Designing a minibinder against the antitoxin HicB

The site on HicB, an antitoxin from Pasteurellaceae, poses a problem of mixed chemistry. Acidic side chains, polar groups and nonpolar surfaces lie across its helices, strands and loops, and a binder must make up for the water it displaces from each polar group it covers. The binder here is an 85-residue minibinder. All structures and binding effects described are computed predictions, not experimental measurements.

Target sequence, possibly a single domain of the protein: MRYYPAVIHDHEKGGYWATFADEEKLTGVTQGEDLTELDEMLEDLLICNVKDYFDEDKYFPDPTEPKVGERLVAMSSQLEAKVLLNNERVKQGLTKKALGELAGLSAVEIGRILNPRYGSKIDAIEKVLIALGKPLKLSLG

Starting binder sequence: MTLGELLAKKAERIAERNPALKNYMKLFLQSLRGIDKFNKENQIAALKHSIEVTKERIEENKGTEMYEAYKGFLEVLQEVLKEVQ

In silico complex, binder last:
């Protein structure tokens, strides 16, 4: 699980609004009435950014180092696995279609795996990573 | 017209004036995606924040291709802020 730093800019009466600390690479604004809602909205905004990078065949950035006062936004382990997969695909210069062919998957199947909003099983993600020559190594923190 | 649509309309005019900036305007508009869900007070705060950031990026990028792009986006932000205040 990764954590991406965000900055809360204004939390006077009327709730909170925020951006990611790395505004150049992680774009958009969001708000919440309380910090619980803000976290949910930031997690959704993170998914929006992941989708943009996948759609543009770009390497999704690593988190910046957290600064004092920044709020840490969780990337789920499933989403992180998809990011690792996409980043390796991009690094190897493969299109989504070419990766699907390499992994023995239909265009629909590889499209679902590379859709950050689609719930994919770990076995499906690992099958693709094995085709890339990069099987998962899992550990507890 | 939503605030996001007004931003996009102003950005389109920058891209028409200088087509080399079209993809930069699309990228920079993403910095404010989600703004339509904000109340007006927070929309204004986010525009002001984006203006401050863009001014910093202009100073950091003098002599680069990005300089003209950030100047164009600053124009968009300042025009929109003036219209919505």
């Amino acid at each position: 699980m990764r954590y991406y730093p965000a900055v809360i800019h204004d939390h006077e009466k009327g709730g909170y609004w925020a951006t990611f600390a790395d505004e150049e690479k992680l774009t958009g604004v969001t708000q919440g009435e309380d910090l619980t809602e803000l976290d949910e909205m930031l997690e959704d905004l993170l998914i929006c950014n992941v989708k943009d990078y996948f759609d543009e065949d770009k390497y999704f950035p690593d988190p910046t180092e957290p600064k004092v006062g920044e709020r840490l936004v969780a990337m789920s382990s499933q989403l992180e696995a998809k990011v690792l997969l996409n980043n390796e695909r991009v690094k190897q210069g493969l299109t989504k279609k070419a990766l699907g062919e390499l992994a023995g998957l239909s265009a629909v199947e590889i499209g679902r795996i590379l859709n950050p909003r689609y719930g994919s099983k770990i076995d499906a993600i690992e099958k693709v990573l094995i085709a890339l020559g990069k099987p998962l190594k899992l550990s507890l923190g | 017209m939503t605030l996001g649509e007004l931003l996009a309309k102003k950005a389109e005019r920058i891209a028409e004036r200088n087509p080399a900036l079209k993809n930069y305007m699309k990228l920079f508009l993403q910095s404010l995606r989600g703004i339509d869900k904000f109340n007006k007070e927070n929309q204004i705060a986010a525009l002001k924040h984006s203006i401050e950031v863009t001014k910093e990026r202009i100073e950091e990028n003098k002599g680069t291709e990005m300089y003209e792009a950030y100047k164009g986006f600053l124009e968009v932000l300042q025009e929109v802020l003036k219209e919505v205040q």

Every edit is to the binder. Each variant is made from, and compared with, the parent sequence, meaning the best design up to that point.

1. Problem: What follows from changing Q to T at position 30, in helix 2, and A to S at position 46, in helix 3? Solution: Predicted affinity decreases sharply, and the variant cannot be placed reliably on the target. In the parent sequence, Q30 rests against target T27 and shares a backbone hydrogen bond with target G28, while A46 lies against target W17. Branched threonine may strain the helix, or serine's hydroxyl may suit the aromatic ring poorly; the pair does not tell us which.

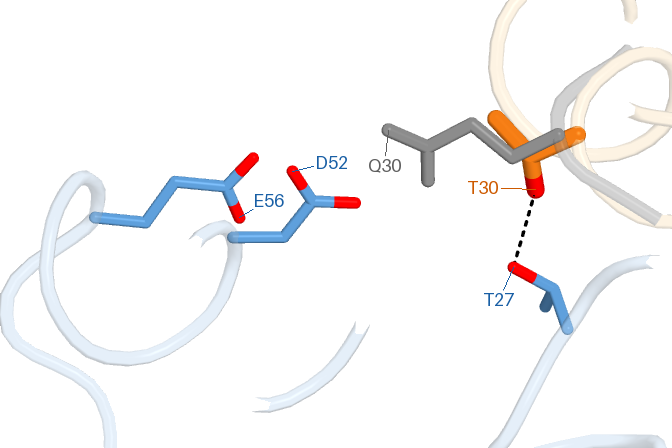
Q to T at position 30 near target T27, D52 and E56, with the old side chain in gray, the new one in orange and target residues in blue. The close-ups each come from a single predicted structure, whose polar contacts are dashed; the text counts only contacts that most of the models share.

2. Problem: How does the binder fare with R to N at position 33 and N to S at position 39, both in the loop between helices 2 and 3? Solution: The pair is predicted to be strongly deleterious, leaving no dependable model of the complex. Binder R33 hydrogen-bonds to target T27 and N49, forms a salt bridge with target D52, and pairs its backbone with that of target V29. Binder N39 only grazes target Q31. Losing arginine's reach and charge is the likelier cause, though the edits are not separated.

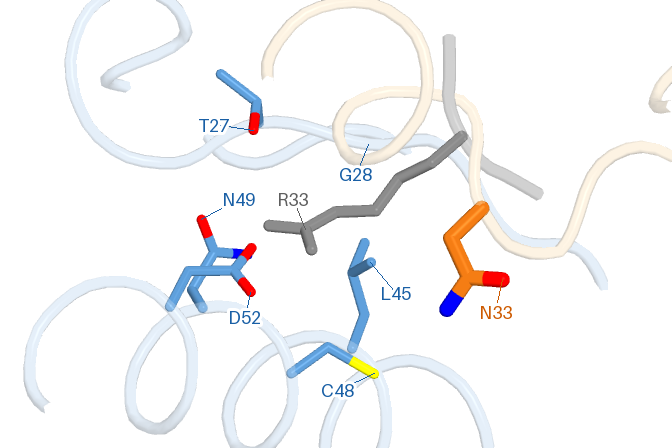
R to N at position 33, with target T27, N49 and D52.

3. Problem: What is the effect of S to Y at position 31, in helix 2, with K to R at loop position 37? Solution: Together they are predicted to be neutral. Binder Y31 lies against target E24 and T27 but lacks the backbone hydrogen bond that serine makes with target G28, so gain and loss may cancel. Binder R37 keeps lysine's backbone hydrogen bond to target Q31, a contact that needs no particular side chain. The parent sequence stays.

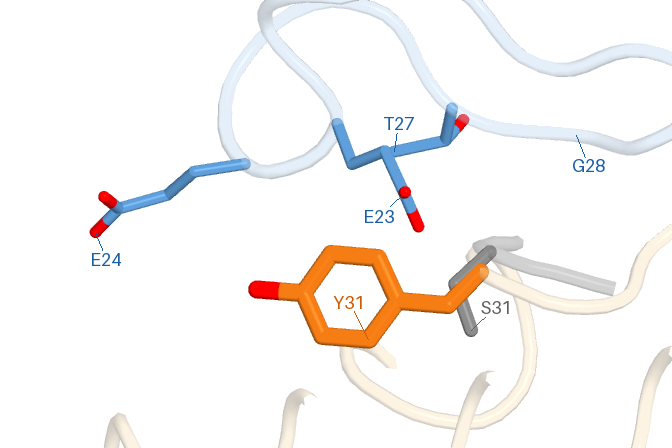
S to Y at position 31, with target E24, T27 and G28.

4. Problem: What happens with L to I at position 32, in helix 2, and R to H at position 33? Solution: Predicted affinity falls steeply, and the binding arrangement becomes uncertain. Binder L32 has only marginal contact with target V29. Histidine is shorter than arginine and mostly uncharged at neutral pH, so it probably cannot replace the salt bridge to target D52. The isoleucine may add a cost of its own.

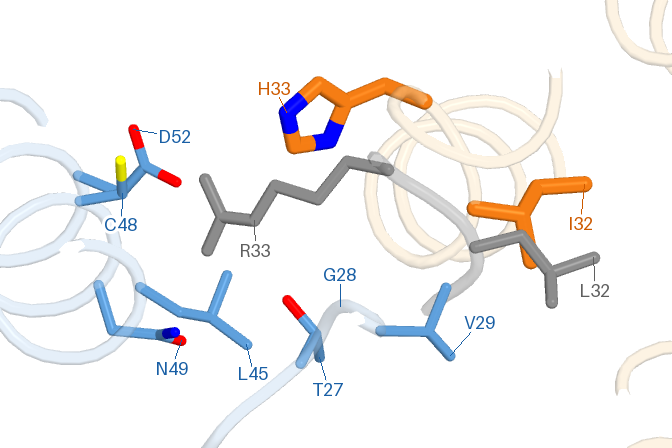
R to H at position 33 and L to I at position 32, with target T27, V29, N49 and D52.

5. Problem: What does R to M at position 33 do on its own? Solution: It is predicted to impair binding. Binder M33 retains the backbone hydrogen bond with target V29 but loses the bonds to target T27 and N49 and the salt bridge with target D52. Methionine resembles arginine's long, flexible stem without the charged tip, which suggests that the tip itself matters.

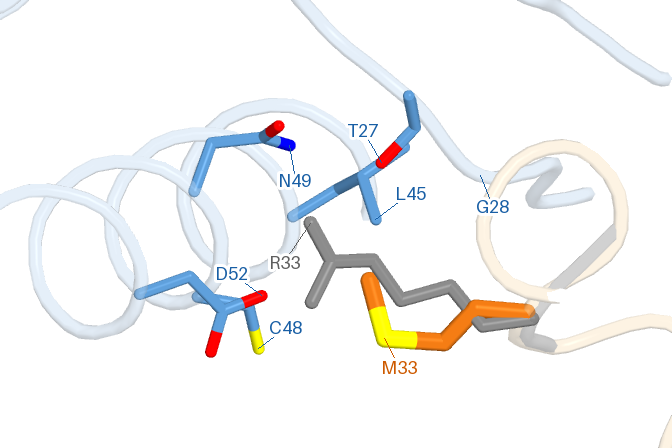
R to M at position 33, with target T27, N49 and D52.

6. Problem: How do K to Y at position 37 and F to S at position 38, both in the loop, affect binding? Solution: A large decrease in predicted affinity results, with no trustworthy placement of the binder. In the parent sequence, K37 bonds to target Q31 through the backbone, and F38 covers target W17, V29, T30 and Q31. Small, polar serine would probably leave that patch unfilled, although the tyrosine may share the blame.

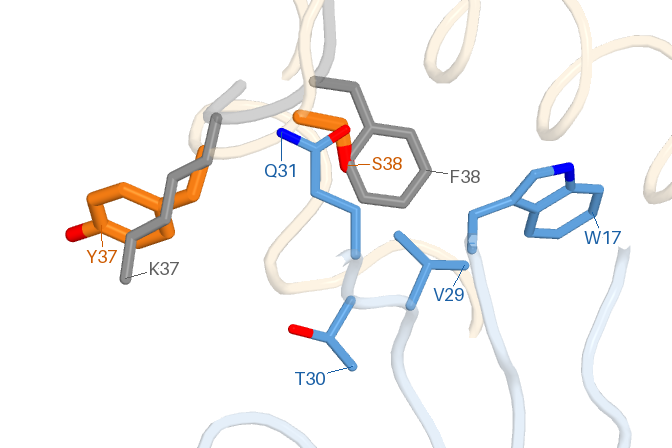
F to S at position 38 and K to Y at position 37, with target W17, V29, T30 and Q31.

7. Problem: What comes of N to L at loop position 39 together with N to L at position 42, in helix 3? Solution: These edits are predicted to impair binding severely, and the complex is no longer modelled with confidence. Both binder asparagines lightly brush target Q31, and N42 also brushes target W17. Such faint contacts do not explain the loss. One possibility is that the amides help shape the loop as it enters the helix.

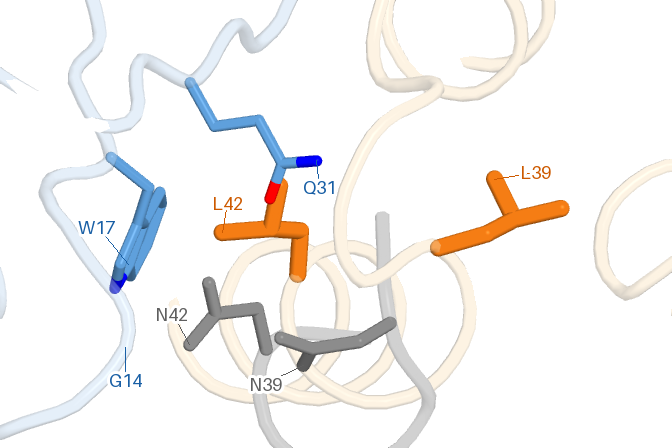
N to L at positions 39 and 42, laid onto the parent sequence's pose, with target G14, W17 and Q31.

8. Problem: What is expected from R to Y at position 33 and R to Y at position 57, in helix 3? Solution: The combination is predicted to be highly deleterious and gives no reliable complex. Binder R33 normally pairs with target D52, and binder R57 lies against target E24. Removing positive charge beside both acidic residues plausibly hurts, and a rigid ring is unlikely to reproduce R33's hydrogen bonds. Neither edit's share is known.

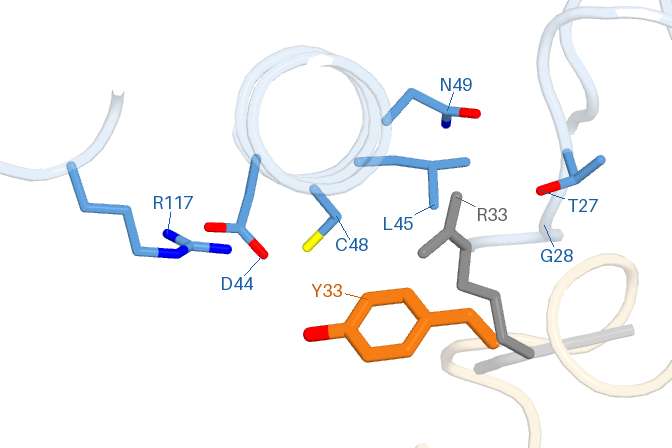
R to Y at position 33, with target T27, L45, C48 and N49.

9. Problem: What does H to Y at position 49, in helix 3, do? Solution: Predicted affinity decreases. Like the histidine, binder Y49 sits against target H9, W17 and E23 and hydrogen-bonds to E23, so the contacts do not account for the difference. The larger ring may simply fit less comfortably.

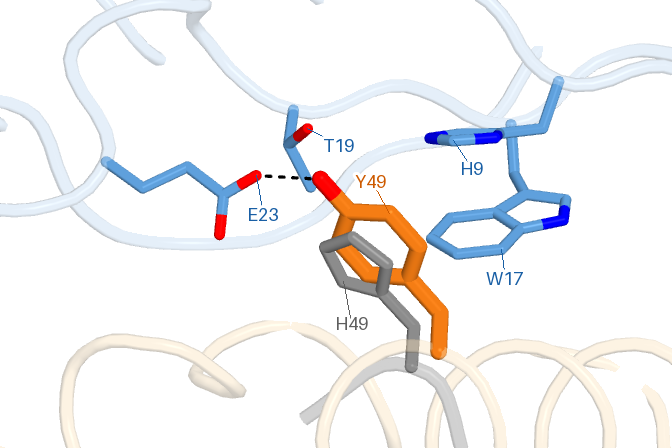
H to Y at position 49, with target H9, W17 and E23.

10. Problem: How does binding respond to Q to D at position 30? Solution: Predicted affinity is essentially unchanged, and the parent sequence is retained. Binder D30 preserves the contact with target T27 and the backbone hydrogen bond with target G28, which may be why it is tolerated. Elsewhere, binder E60 comes close to the like-charged target E24, with no evident net penalty.

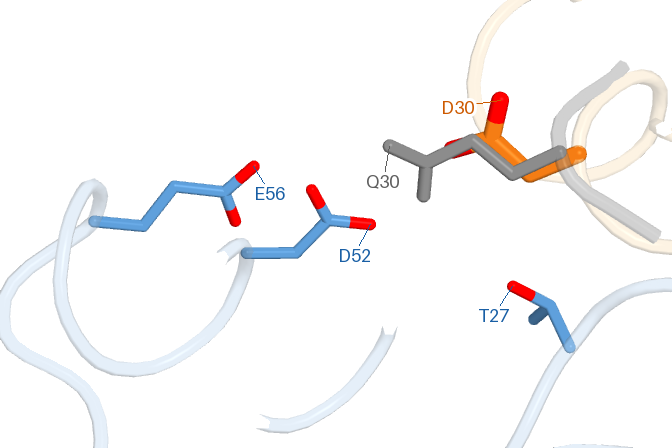
Q to D at position 30, with target T27, D52 and E56.

11. Problem: What follows from Q to K at position 30 with I to L at loop position 35? Solution: Predicted affinity increases, and this variant becomes the parent sequence. Binder K30 keeps glutamine's contacts with target T27 and G28 and adds salt bridges to target D52 and E56. Binder L35 settles against target V29, which isoleucine only skims. Both charge pairing and closer nonpolar packing are plausible contributors, but this variant cannot apportion the gain.

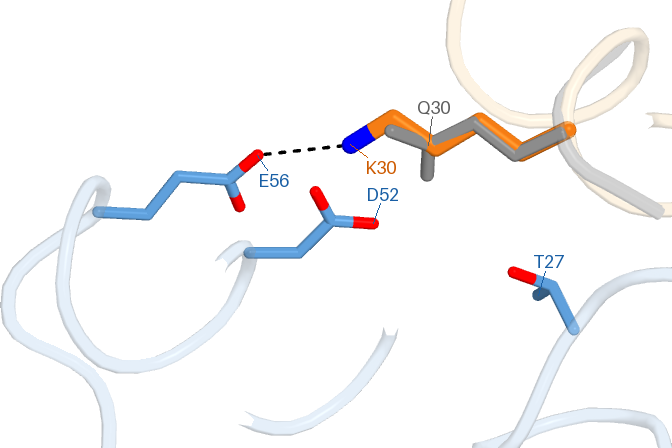
Q to K at position 30, with target T27, D52 and E56.

12. Problem: How does the new parent sequence respond to R to S at position 33 and A to S at position 45, in helix 3? Solution: Binding is predicted to be greatly impaired, with no well-defined complex. Besides its polar bonds, binder R33 now lies along target G28 and C48, while binder A45 rests on target W17. Serine is probably too short for arginine's role, and it also brings a hydroxyl next to the tryptophan.

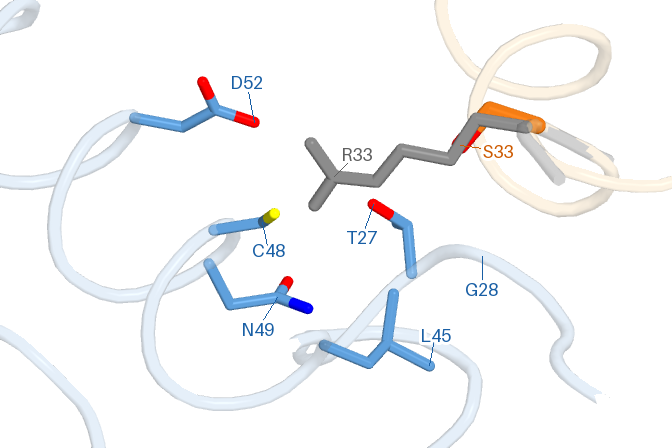
R to S at position 33, from the paired edit, with target T27, C48, N49 and D52.

13. Problem: What does R to S at position 33 do alone? Solution: It is predicted to be severely deleterious, and the binder again has no credible placement. This edit is therefore enough for a large loss without any change at position 45. Binder K30, although it also pairs with target D52, apparently cannot stand in for arginine's network with target T27, N49 and D52.

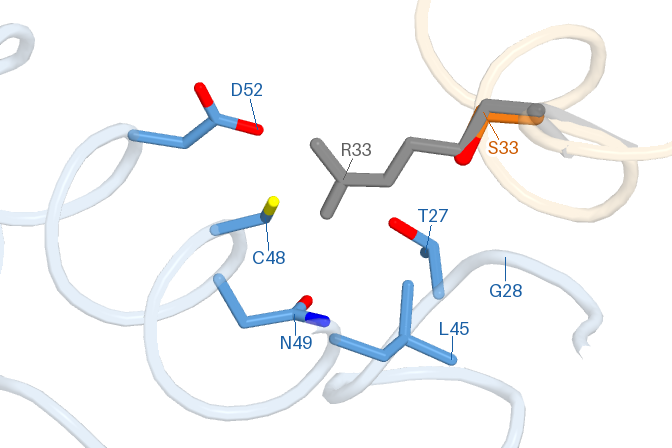
R to S at position 33 alone, with target T27, N49 and D52.

14. Problem: What is the result of R to G at position 33? Solution: Predicted affinity drops heavily, and no binding mode can be assigned with confidence. Glycine could in principle keep the backbone bond to target V29, but it has no side chain to reach target D52 or lie along target C48. It may also loosen the loop.

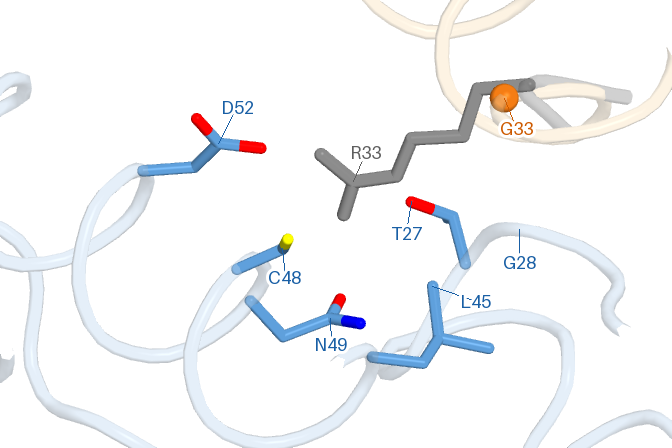
R to G at position 33, with target T27, C48, N49 and D52.

15. Problem: What happens with S to D at position 31 and A to G at position 46? Solution: The pair is predicted to impair binding substantially. Binder D31, like serine in this parent sequence, only skirts target T27, G28 and V29, but it also approaches the acidic target E23. Binder G46 loses most of alanine's contact with target W17. Charge repulsion, the missing methyl group or a less stable helix could each contribute.

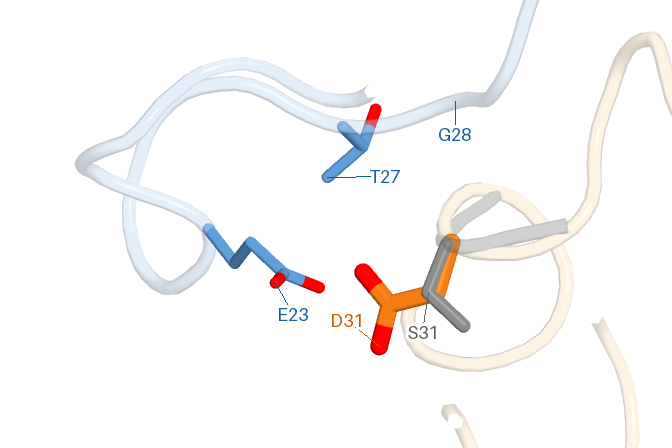
S to D at position 31, with target E23, T27 and G28.

16. Problem: What does L to I at position 35, restoring the starting residue, do? Solution: The edit is predicted to be deleterious. Binder I35 makes only glancing contact with target V29, and a new hydrogen bond from binder N42 to target Q31 does not compensate. Because K30 is still present, this variant isolates a benefit of leucine, whose branch point farther from the backbone seems to fit the valine better.

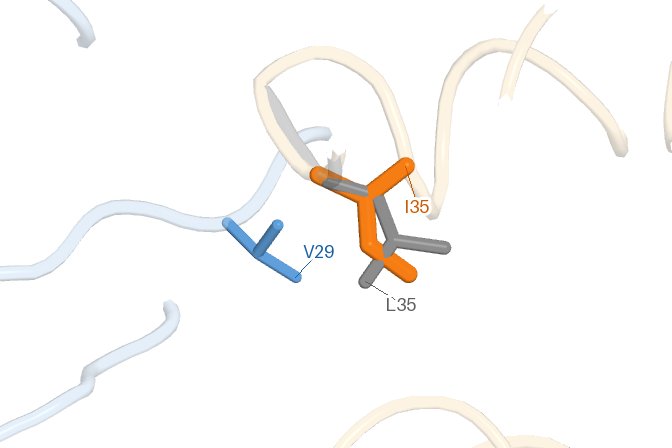
L to I at position 35, with target V29.

17. Problem: How does L to Y at position 32 affect the complex? Solution: Predicted affinity decreases greatly, and the binder's position becomes unreliable. Binder L32 hardly meets target V29, so lost target contact is a poor explanation. The leucine may instead support the binder's own fold next to R33, a job that bulkier tyrosine could do badly.

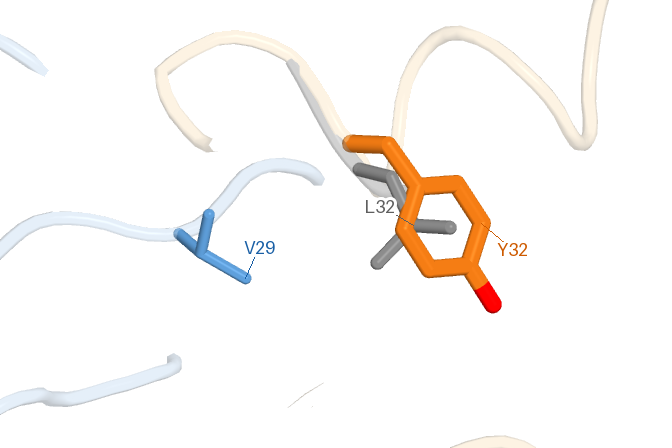
L to Y at position 32, with target V29.

18. Problem: What is the effect of F to M at position 38? Solution: It is predicted to be strongly beneficial, and the variant becomes the parent sequence. Binder M38 still covers target W17, V29 and Q31 but gives up target T30. Binder R33 trades contact with target G28 for target L45. The backbone hydrogen bond to target Q31 passes from binder K37 to N39, and binder N42 also bonds to Q31. Flexible methionine may let the loop seat better than a rigid ring allows, while keeping the patch covered.

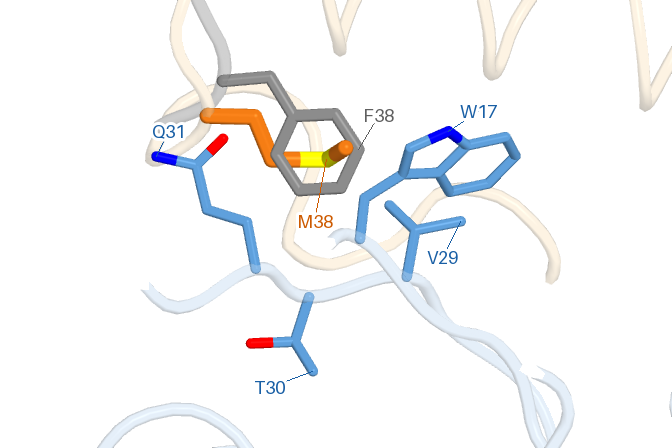
F to M at position 38, with target W17, V29, T30 and Q31.

The best design carries Q to K at position 30, I to L at position 35 and F to M at position 38. Its predicted binding is far better than that of the starting design, and its interface is modelled with confidence.

Final binder sequence: MTLGELLAKKAERIAERNPALKNYMKLFLKSLRGLDKMNKENQIAALKHSIEVTKERIEENKGTEMYEAYKGFLEVLQEVLKEVQ

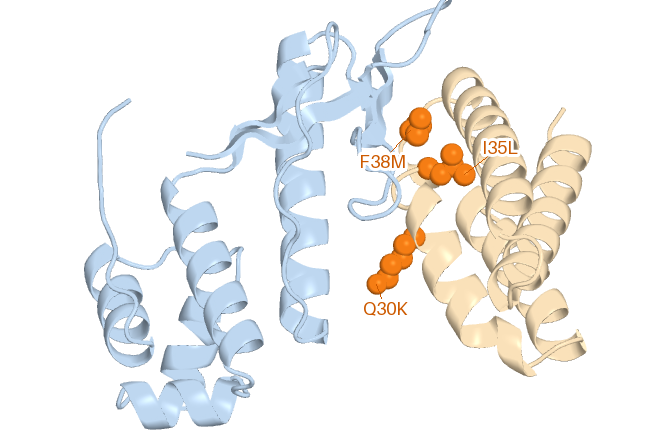
The whole final complex, with the target in pale blue, the binder in pale orange and side chains that differ from the start as orange spheres.

The predictions favor, above all, arginine at binder position 33, where a long, charged side chain links target T27, N49 and D52. Every variant that replaces it fares worse. Lysine at position 30 complements target D52 and E56, though its separate benefit is not established. On the nonpolar side, the predictions favor leucine over isoleucine at position 35, against target V29, and methionine over phenylalanine at position 38, against target W17, V29 and Q31. They also favor keeping histidine at position 49, beside target H9, W17 and E23, and leucine at position 32, with tyrosine best avoided at both.

Other preferences rest on paired edits and are less certain: small alanines at positions 45 and 46 against target W17, asparagines at 39 and 42 for hydrogen bonding to target Q31, and arginine at 57 opposite target E24. With the same caution, the predictions argue against a small polar residue at 38, serine or glycine in place of those alanines, and an acidic residue at 31, near target E23.